Editing a nanobody against a PaaI family thioesterase

The target, a PaaI family thioesterase from Campylobacterales: MGLKEKTHINIIELFTKLLGEKIRDFTLPPPSFEMMQCEIIDFNEAEKSLITKLPVLEQWQNPYGTMQGGMINAAIDNAVGPLSMLVAAPNMTRTIETKLIKAITMDIGFIYVKAKLAEEKKRRLTFEVEVVDENGVVYASSRVVNFIL

The starting nanobody: EVQLVESGGGLVEAGGSLRLSCVASGLTLRTYGAAWFRQVPGQEREFVSHIGWNAGTTYYADSVKGRFTISRDNAKNAMYLQMNELKPDDTAVYYCAAAFFSPDDPSRPGDYDFWGQGTQVTVSS

Co-folded model of the target and the binder:
């Protein structure tokens, strides 16, 4: 069976290990992460990659019954945000460039956001992202640029 | 450090069977797409089979369809290739490979991030 098995990573515990006392400078879990019901299901510090899982909810649908593009970008940033905090100095999102490949409908059930830090050049961080279902069908791809503060 | 380690190769007579294993360390193999390739000296690596991340779709080269089966055991962090009805033309070094993102073309070696060192399979007449 897929990634539904017991591999839930508590975001507060993960961040406490990596940030120590600095964790109290942040609101965790981030309200947007919690609102979208995101779960971190994999983190690889050496490869600088992270995967989130989230349900496809009715309240994110456009009038055509598919997940709104803006909500897809929010899901993407809810993976890049935690990843960036875990692998880099404090930073903020500058651009999200997303290719919407296939419509995301509720019958998919869950989507997974796979994110990896692809390049760090001075203060510029470039992340590569794919949004997939449990079978690996790609619904979106994205390039996200953050800058270290 | 990521390592992929193949095992299970050897010498087998035509018509026989072998099961190859690829055990990963430094990554969770279930979160990667994974593949088998094979190579005869002096030739380019040839695609054999691919399994998508998680419980993903399997793909096979035409030359092995119906004889080879790719599978994954997430508890062991391992991928397998069951090879049945082996032919002398299946003689090669077999490599496992892994990709974090979905390959544009599963048969293209350049789309994979990590490679094992290979295991020899020799099929005698």
């Amino acid at each position: 069976m897929g990634l539904k098995e017991k591999t839930h990573i508590n975001i507060i515990e993960l961040f406490t290990k990596l940030l120590g006392e600095k964790i109290r400078d942040f609101t965790l879990p981030p309200p947007s992460f919690e609102m979208m019901q995101c779960e971190i299901i994999d983190f690889n510090e050496a490869e600088k990659s992270l995967i989130t899982k989230l349900p496809v909810l009715e309240q994110w649908q456009n009038p055509y019954g598919t997940m709104q593009g803006g909500m897809i970008n929010a899901a993407i940033d809810n993976a890049v945000g935690p990843l960036s905090m875990l692998v880099a100095a404090p930073n903020m999102t500058r651009t999200i460039e997303t290719k919407l490949i296939k419509a995301i409908t509720m019958d998919i059930g869950f989507i997974y956001v796979k994110a990896k830090l692809a390049e760090e050049k001075k203060r510029r961080l470039t992340f590569e992202v794919e949004v997939v279902d449990e079978n690996g069908v790609v619904y979106a791809s994205s390039r996200v640029v953050n800058f270290i503060l | 450090e990521v390592q992929l380690v193949e095992s299970g190769g050897g010498l087998v007579e035509a018509g026989g069977s072998l099961r190859l294993s690829c055990v990963a360390s430094g990554l969770t193999l279930r979160t990667y797409g994974a593949a088998w390739f094979r190579q005869v000296p002096g030739q380019e690596r040839e695609f054999v089979s691919h399994i998508g991340w998680n419980a993903g779709t399997t793909y096979y080269a035409d030359s092995v369809k119906g004889r080879f089966t790719i599978s994954r055991d997430n508890a062991k962090n391992a991928m397998y290739l069951q090879m049945n009805e082996l032919k002398p033309d299946d003689t090669a070094v077999y490599y496992c490979a892994a990709a974090f993102f979905s390959p544009d073309d599963p048969s293209r070696p350049g789309d994979y991030d990590f490679w094992g060192q290979g295991t020899q399979v020799t099929v005698s007449s």

The site is mostly β-strand, mixing nonpolar target residues such as I51 and V132 with charged ones such as D42, K114, K116 and E130, beside a loop carrying E134 and N135. The binder approaches it with all three CDR loops. Residues are numbered sequentially along each chain, not by an antibody scheme. All structures and outcomes here are computed, and experiments might show something different. Each candidate edits the binder and is compared with the parent sequence, the best design so far.

1. Compared with the parent sequence, does R30→T/Y32→L improve binding? No, predicted binding declines sharply. In CDR1, R30 grazes target T7 and Y32 grazes target E47. Threonine finds no steady partner, while leucine brushes target K114, N135 and G136. The binder shifts, losing hydrogen bonds from its T28 to target D42 and from its N54 to the backbone of target E134. The old side chains may help position the loop, though neither edit is tested alone.

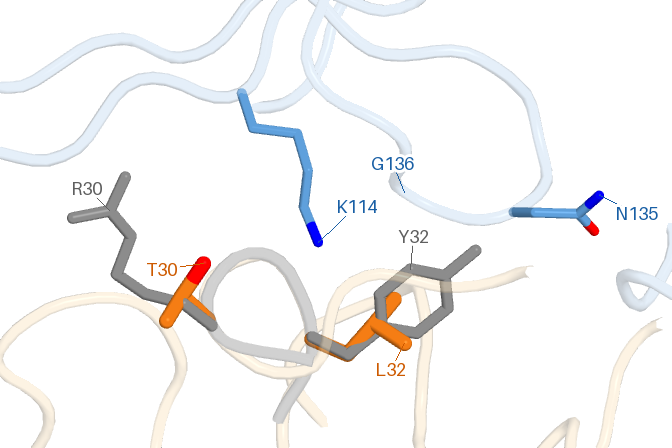
R30→T/Y32→L near target K114, N135 and G136, with the binders overlaid, old side chains gray, new ones orange and target residues blue. Throughout, dashed lines are the polar contacts of just the one model drawn; only those that persist from model to model count as bonds in the text.

2. Does S107→G help, hurt or make no difference? It is predicted to be neutral, and the parent sequence stays. Neither residue at this CDR3 position has a lasting target contact. The bond from binder T28 to target D42 disappears here too, which suggests that it contributes little.

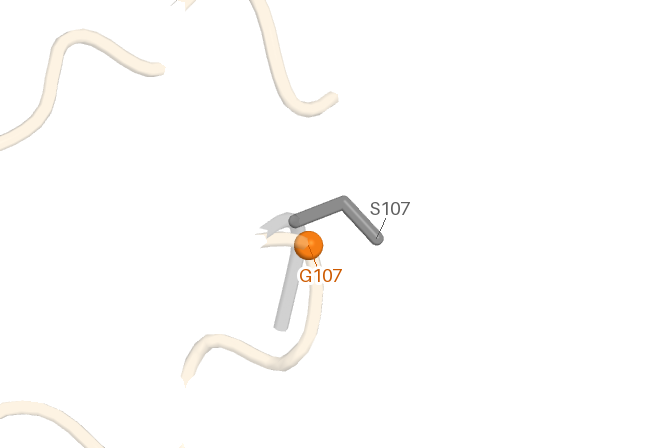
S107→G, with no target residue close enough to be drawn.

3. Is the F101→L candidate a weaker or stronger partner? Weaker, the prediction says. In CDR3, F101 lies against target K114, K116, E128, V129 and E130. With leucine the binder docks differently, putting this residue against target K6, I41 and D42. A flat ring probably covers the carbon stems of the lysines and glutamates better than a smaller, branched side chain.

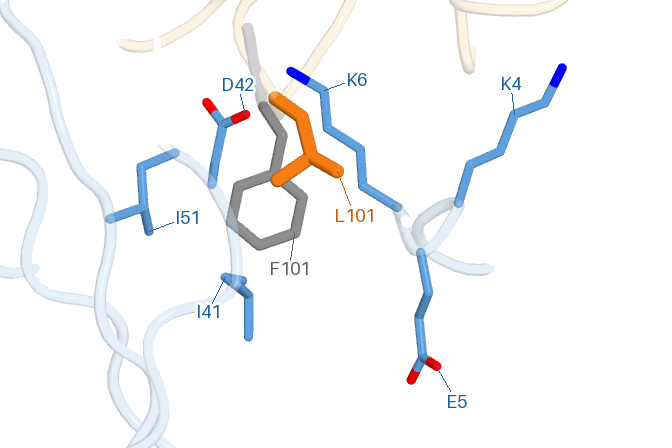
F101→L, with the binders overlaid, near target K6, I41 and D42.

4. Does T31→N/W53→A improve on the parent sequence? No, modelled binding declines. In CDR1, N31 keeps threonine's contact with target I51 and its backbone bond to K114, but loses D42. In CDR2, W53 rests on target I51, Y112, K114 and V132 and hydrogen-bonds to the backbone of D133, whereas alanine only skims K114 and the E134 loop. Binder N54 switches its bond from target E134 to D133. Losing the large ring is the likelier cost, but the edits are not separated.

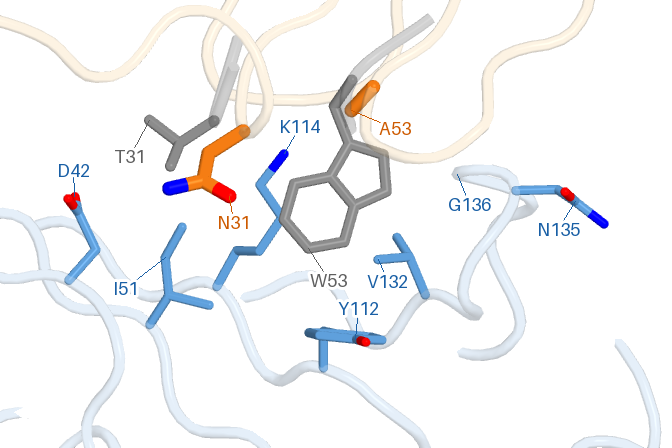
T31→N/W53→A among target D42, I51, Y112, K114 and V132.

5. How does W53→Y/N54→G rate? It hurts predicted binding. Tyrosine keeps target K114, touches G136 and L3, and forms a backbone-to-backbone bond with L3, but gives up I51, Y112, V132 and the D133 bond. Glycine loses the bond to target E134 and only brushes that loop. Aromatic character at 53 is evidently not enough, at least beside a flexible glycine.

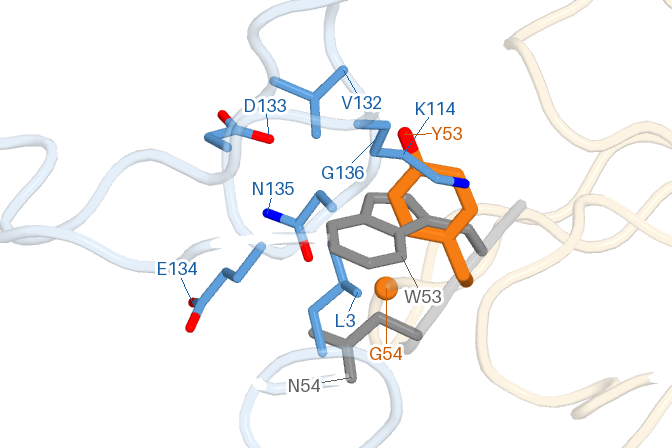
W53→Y/N54→G near target L3, K114, E134 and G136.

6. Does W53→Q/F100→V make a weaker or stronger partner? Much weaker, by prediction, with no reliable docking. In CDR3, F100 covers target S49, I51, K114, A115 and K116, and its backbone bonds to K114. Polar glutamine and small valine remove two broad rings at once, probably leaving too little surface to seat the binder.

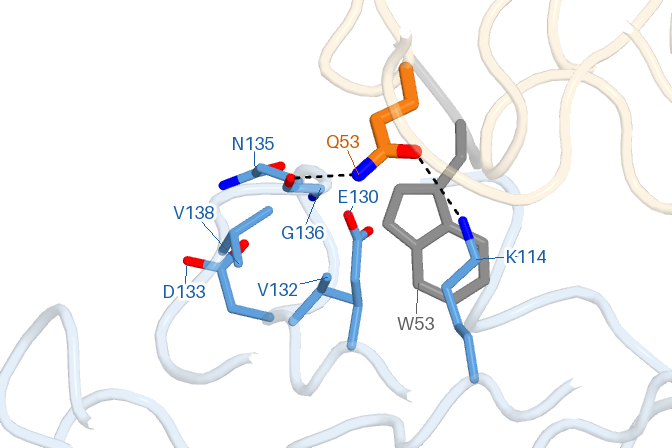
W53→Q near target K114, V132 and D133.

7. Is binding better with N54→L than with the parent sequence? Yes, predicted binding improves, and this candidate becomes the parent sequence. Asparagine's bond to the backbone of target E134 gives way to leucine nestling against Y112 and E134, and binder T57 gains a hydrogen bond to target N135. Covering a tyrosine ring and a glutamate's carbon stem plausibly repays more than a polar bond that must compete with water.

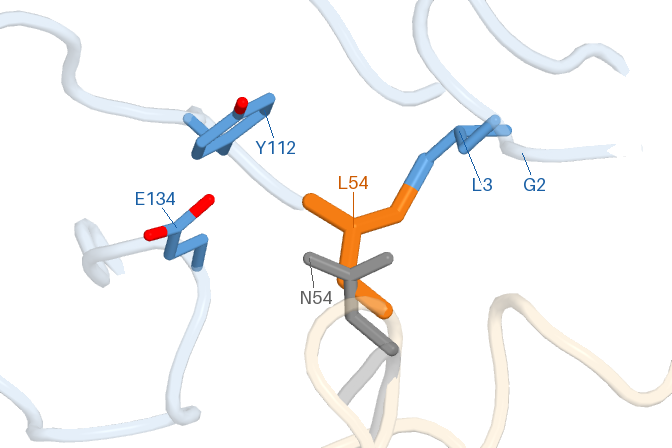
N54→L beside target Y112 and E134.

8. Is F100→K/F101→M helpful, harmful or neutral? Very harmful in the model, which cannot place the binder with confidence. Both CDR3 rings that flank target K114 and K116 become flexible chains, and the new lysine may also be repelled by those positive charges.

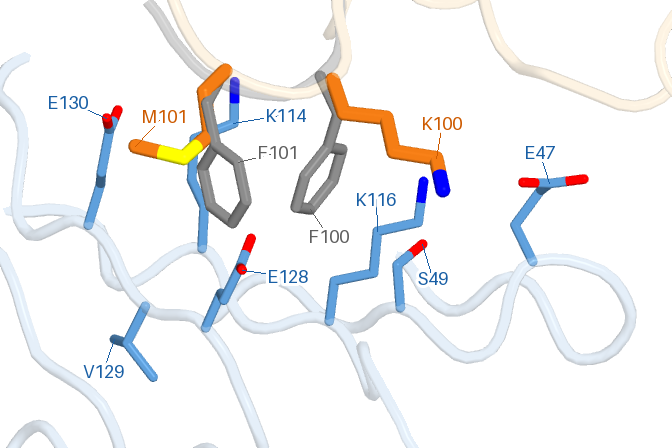
F100→K/F101→M laid onto the parent's pose, near target K114, K116 and E130.

9. Would L27→Y/R30→F bind more weakly or more strongly? More weakly, it appears from the prediction. In CDR1, tyrosine grazes target N44 just as leucine does, while phenylalanine turns arginine's light touch on target T7 into fuller contact with L3 and T7. The contacts do not explain the decline.

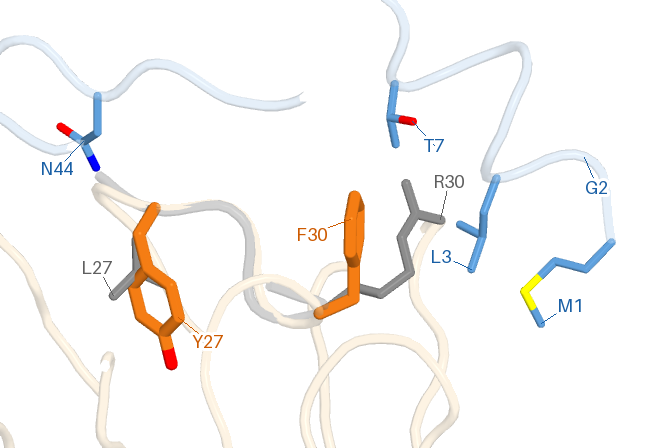
L27→Y/R30→F near target L3, T7 and N44.

10. Does W53→K improve binding over the parent sequence? No, computed binding collapses, and no dependable arrangement emerges. This single edit isolates the tryptophan, which in the present parent also touches target E134. Lysine is long, but lacks the broad face that covers target I51, Y112 and V132, and would bring a like charge near K114.

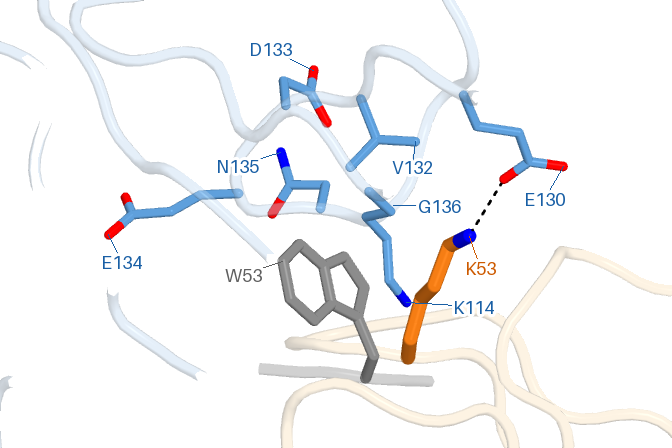
W53→K near target K114, V132 and E134.

11. Does F101→Y help, hurt or leave things level? It hurts predicted binding badly. The binder docks differently: tyrosine leaves the target patch around K116 and E128 for K6, I41, D42 and I51, and bonds to the backbone of K4. Only a hydroxyl is added, so the original site may lack room or a partner for it. Together with the leucine result, this suggests a close fit for phenylalanine.

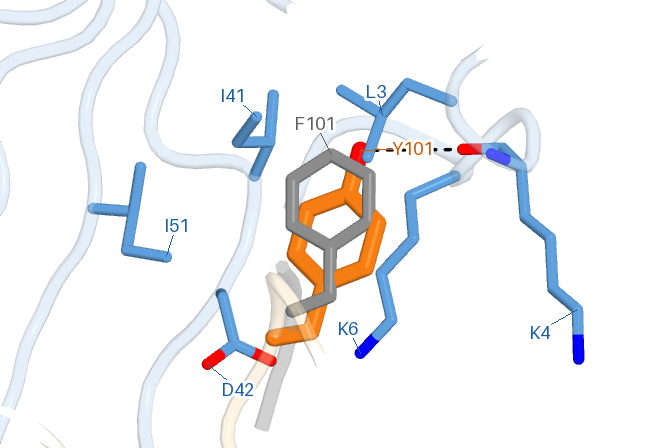
F101→Y, with the binders overlaid, near target K4, K6, D42 and I51.

12. Is A55→N/F101→Y a weaker or stronger partner? Far weaker, as modelled. In CDR2, A55 sits against target E134 and N135 and pairs backbones with E134, whereas asparagine merely grazes target K116 in a rearranged complex. Y101 makes the same displaced contacts as it does alone, so it could account for the decline, and little is learned about asparagine.

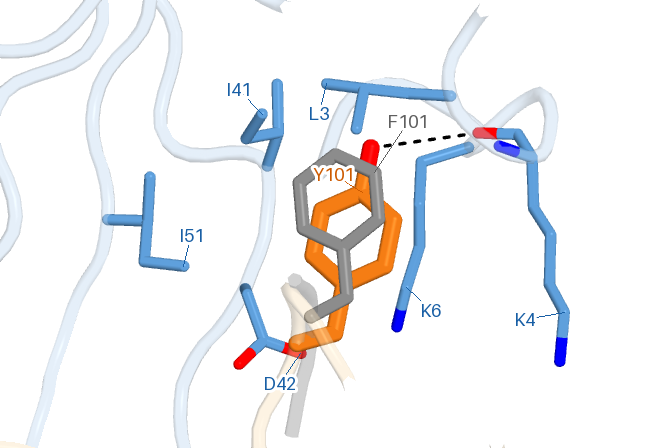
F101→Y, with the binders overlaid, near target K6, I41 and D42.

13. Does R30→S bind better than the parent sequence? No, predicted binding falls steeply. The binder adopts another orientation, with serine brushing target E130. Arginine's faint contact with target T7 does not explain so large an effect. Its charge may suit this acid-rich site, or it may support CDR1. Either would fit the declines with threonine and phenylalanine here.

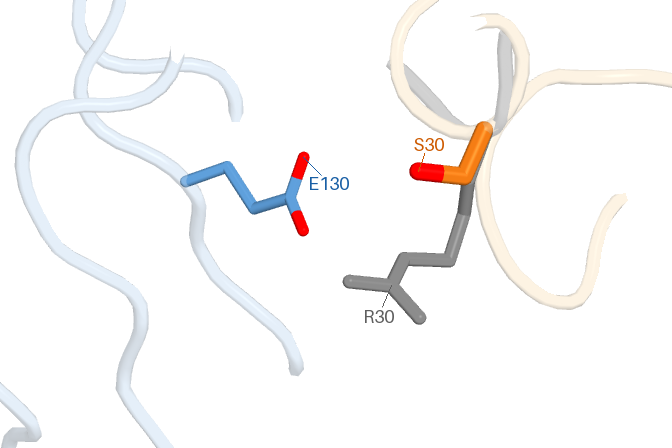
R30→S, with the binders overlaid, near target E130.

14. How should W53→K/F101→N be rated? As very damaging to predicted binding, with no trustworthy placement. The edits remove the ring against target I51 and V132 and the ring against K116 and E128. W53→K does similar damage alone, so the cost of the small, polar asparagine cannot be read separately.

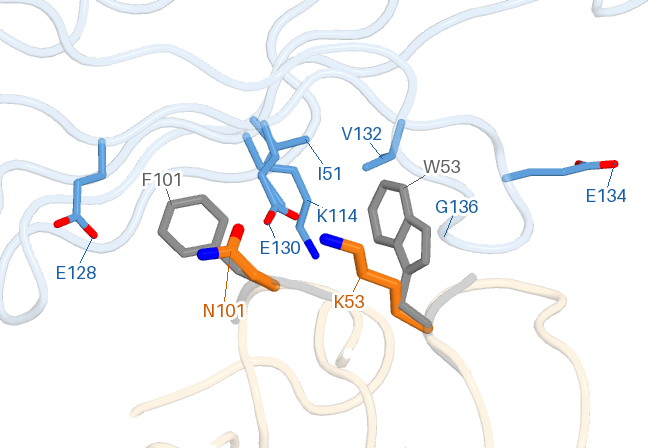
W53→K/F101→N laid onto the parent's pose, near target I51, K114, E128 and V132.

15. Is the A55→F/F100→W candidate weaker or stronger? Much weaker, according to the model. Tryptophan keeps the same target neighbors as F100, along with the backbone bond to K114. F55 retains its contact and backbone pairing with target E134 but loses N135, and binder T57 also loses its bond to N135. These modest changes hardly explain the size of the drop, though either larger ring could cause crowding.

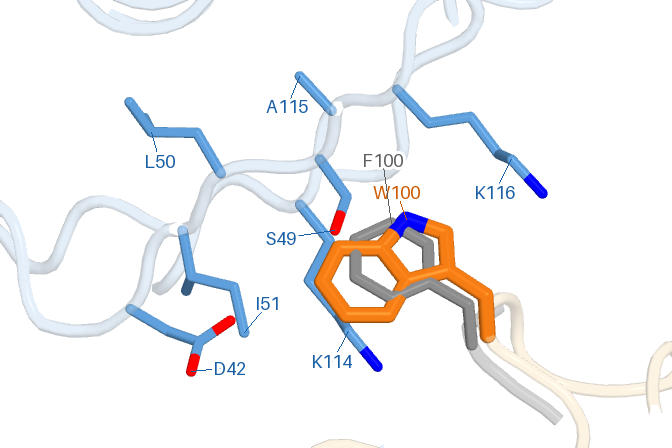
F100→W against target S49, I51, K114 and K116.

16. Does T57→R/D104→S improve on the parent sequence? Yes, predicted binding improves, and both edits pass into the parent sequence. In CDR2, threonine's hydrogen bond to target N135 is replaced by arginine lying against that residue. Position 104, in CDR3, has no steady target contact before or after. Both edits make the binder more positive, which may suit the site's many acidic residues, but neither can be credited alone.

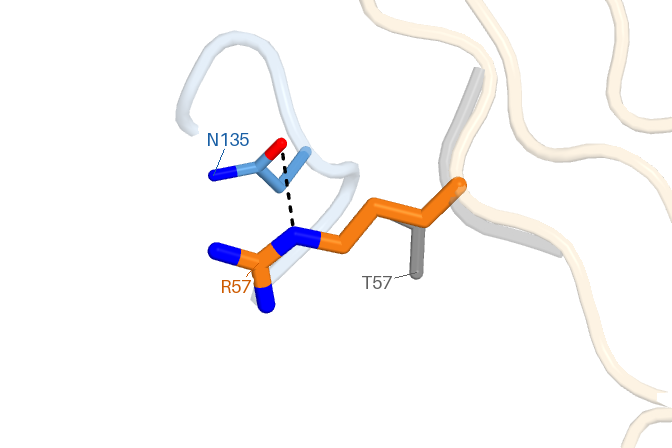
T57→R beside target N135.

17. Does L54→D/F100→M help, hurt or neither? It hurts greatly in the prediction, which settles on no credible complex. Aspartate replaces the leucine against target Y112 and would put a negative charge beside E134. Methionine stays nonpolar but lacks the rigid ring against target I51 and K114. Either could be responsible.

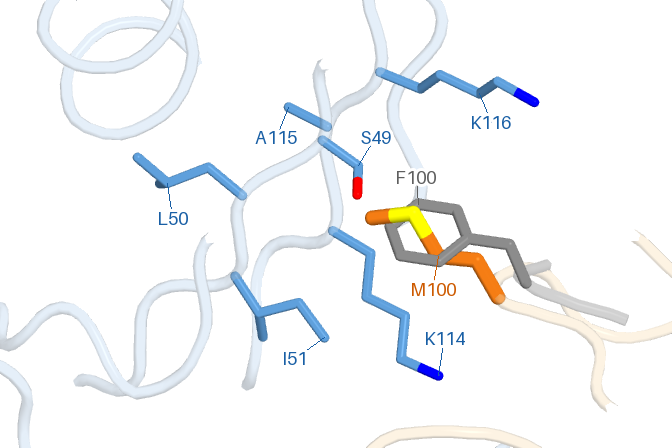
F100→M near target S49, I51, K114 and K116.

18. Does L27→K/R57→P give a weaker or stronger partner? A far weaker one is predicted. Lysine grazes target N44, as leucine does, and also E47, while proline still rests against target N135. However, binder G26 loses its backbone bond to target N44, and binder A55 loses contact with N135. Proline may distort CDR2, or lysine may unsettle CDR1.

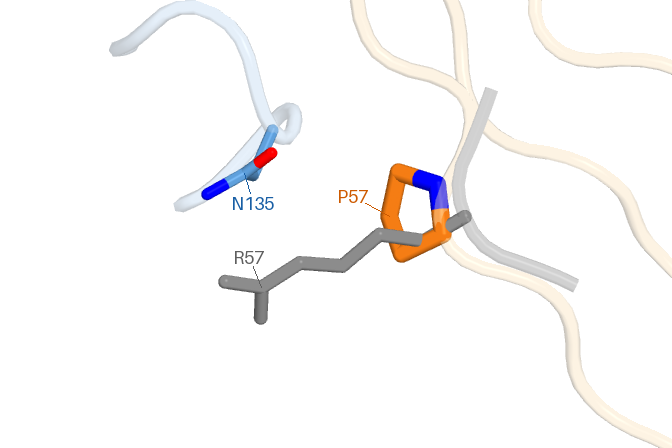
R57→P beside target N135.

The best design is candidate 16, carrying N54→L/T57→R/D104→S. It is predicted to bind far better than the starting nanobody, with a confidently modelled interface.

Its sequence: EVQLVESGGGLVEAGGSLRLSCVASGLTLRTYGAAWFRQVPGQEREFVSHIGWLAGRTYYADSVKGRFTISRDNAKNAMYLQMNELKPDDTAVYYCAAAFFSPSDPSRPGDYDFWGQGTQVTVSS

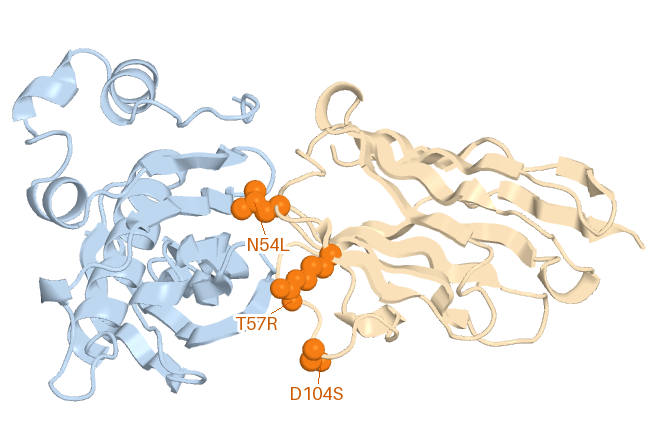
The whole final complex, with the target pale blue, the binder pale orange and side chains that differ from the start as orange spheres.

The predictions favor a binder that lays aromatic rings around target K114: tryptophan at 53, against I51, Y112 and V132, and phenylalanines at 100 and 101, reaching S49, K116, E128 and E130. Single edits support W53 and F101, while the case for F100 rests on paired edits. Backbone hydrogen bonds from binder T31 and F100 to target K114, A55 to E134, and S102 to E130 accompany this core.

At the edge, the predictions favor nonpolar leucine at binder position 54, against target Y112 and E134, and arginine at 57 together with serine at 104. They also favor keeping binder R30, despite its slight contact, and probably the small A55. They argue against shrinking the core rings, making them polar or charged, or adding even a hydroxyl at 101. Less certainly, since these edits come in pairs, they discourage aspartate at 54, proline at 57 and extra bulk at 55 or 100.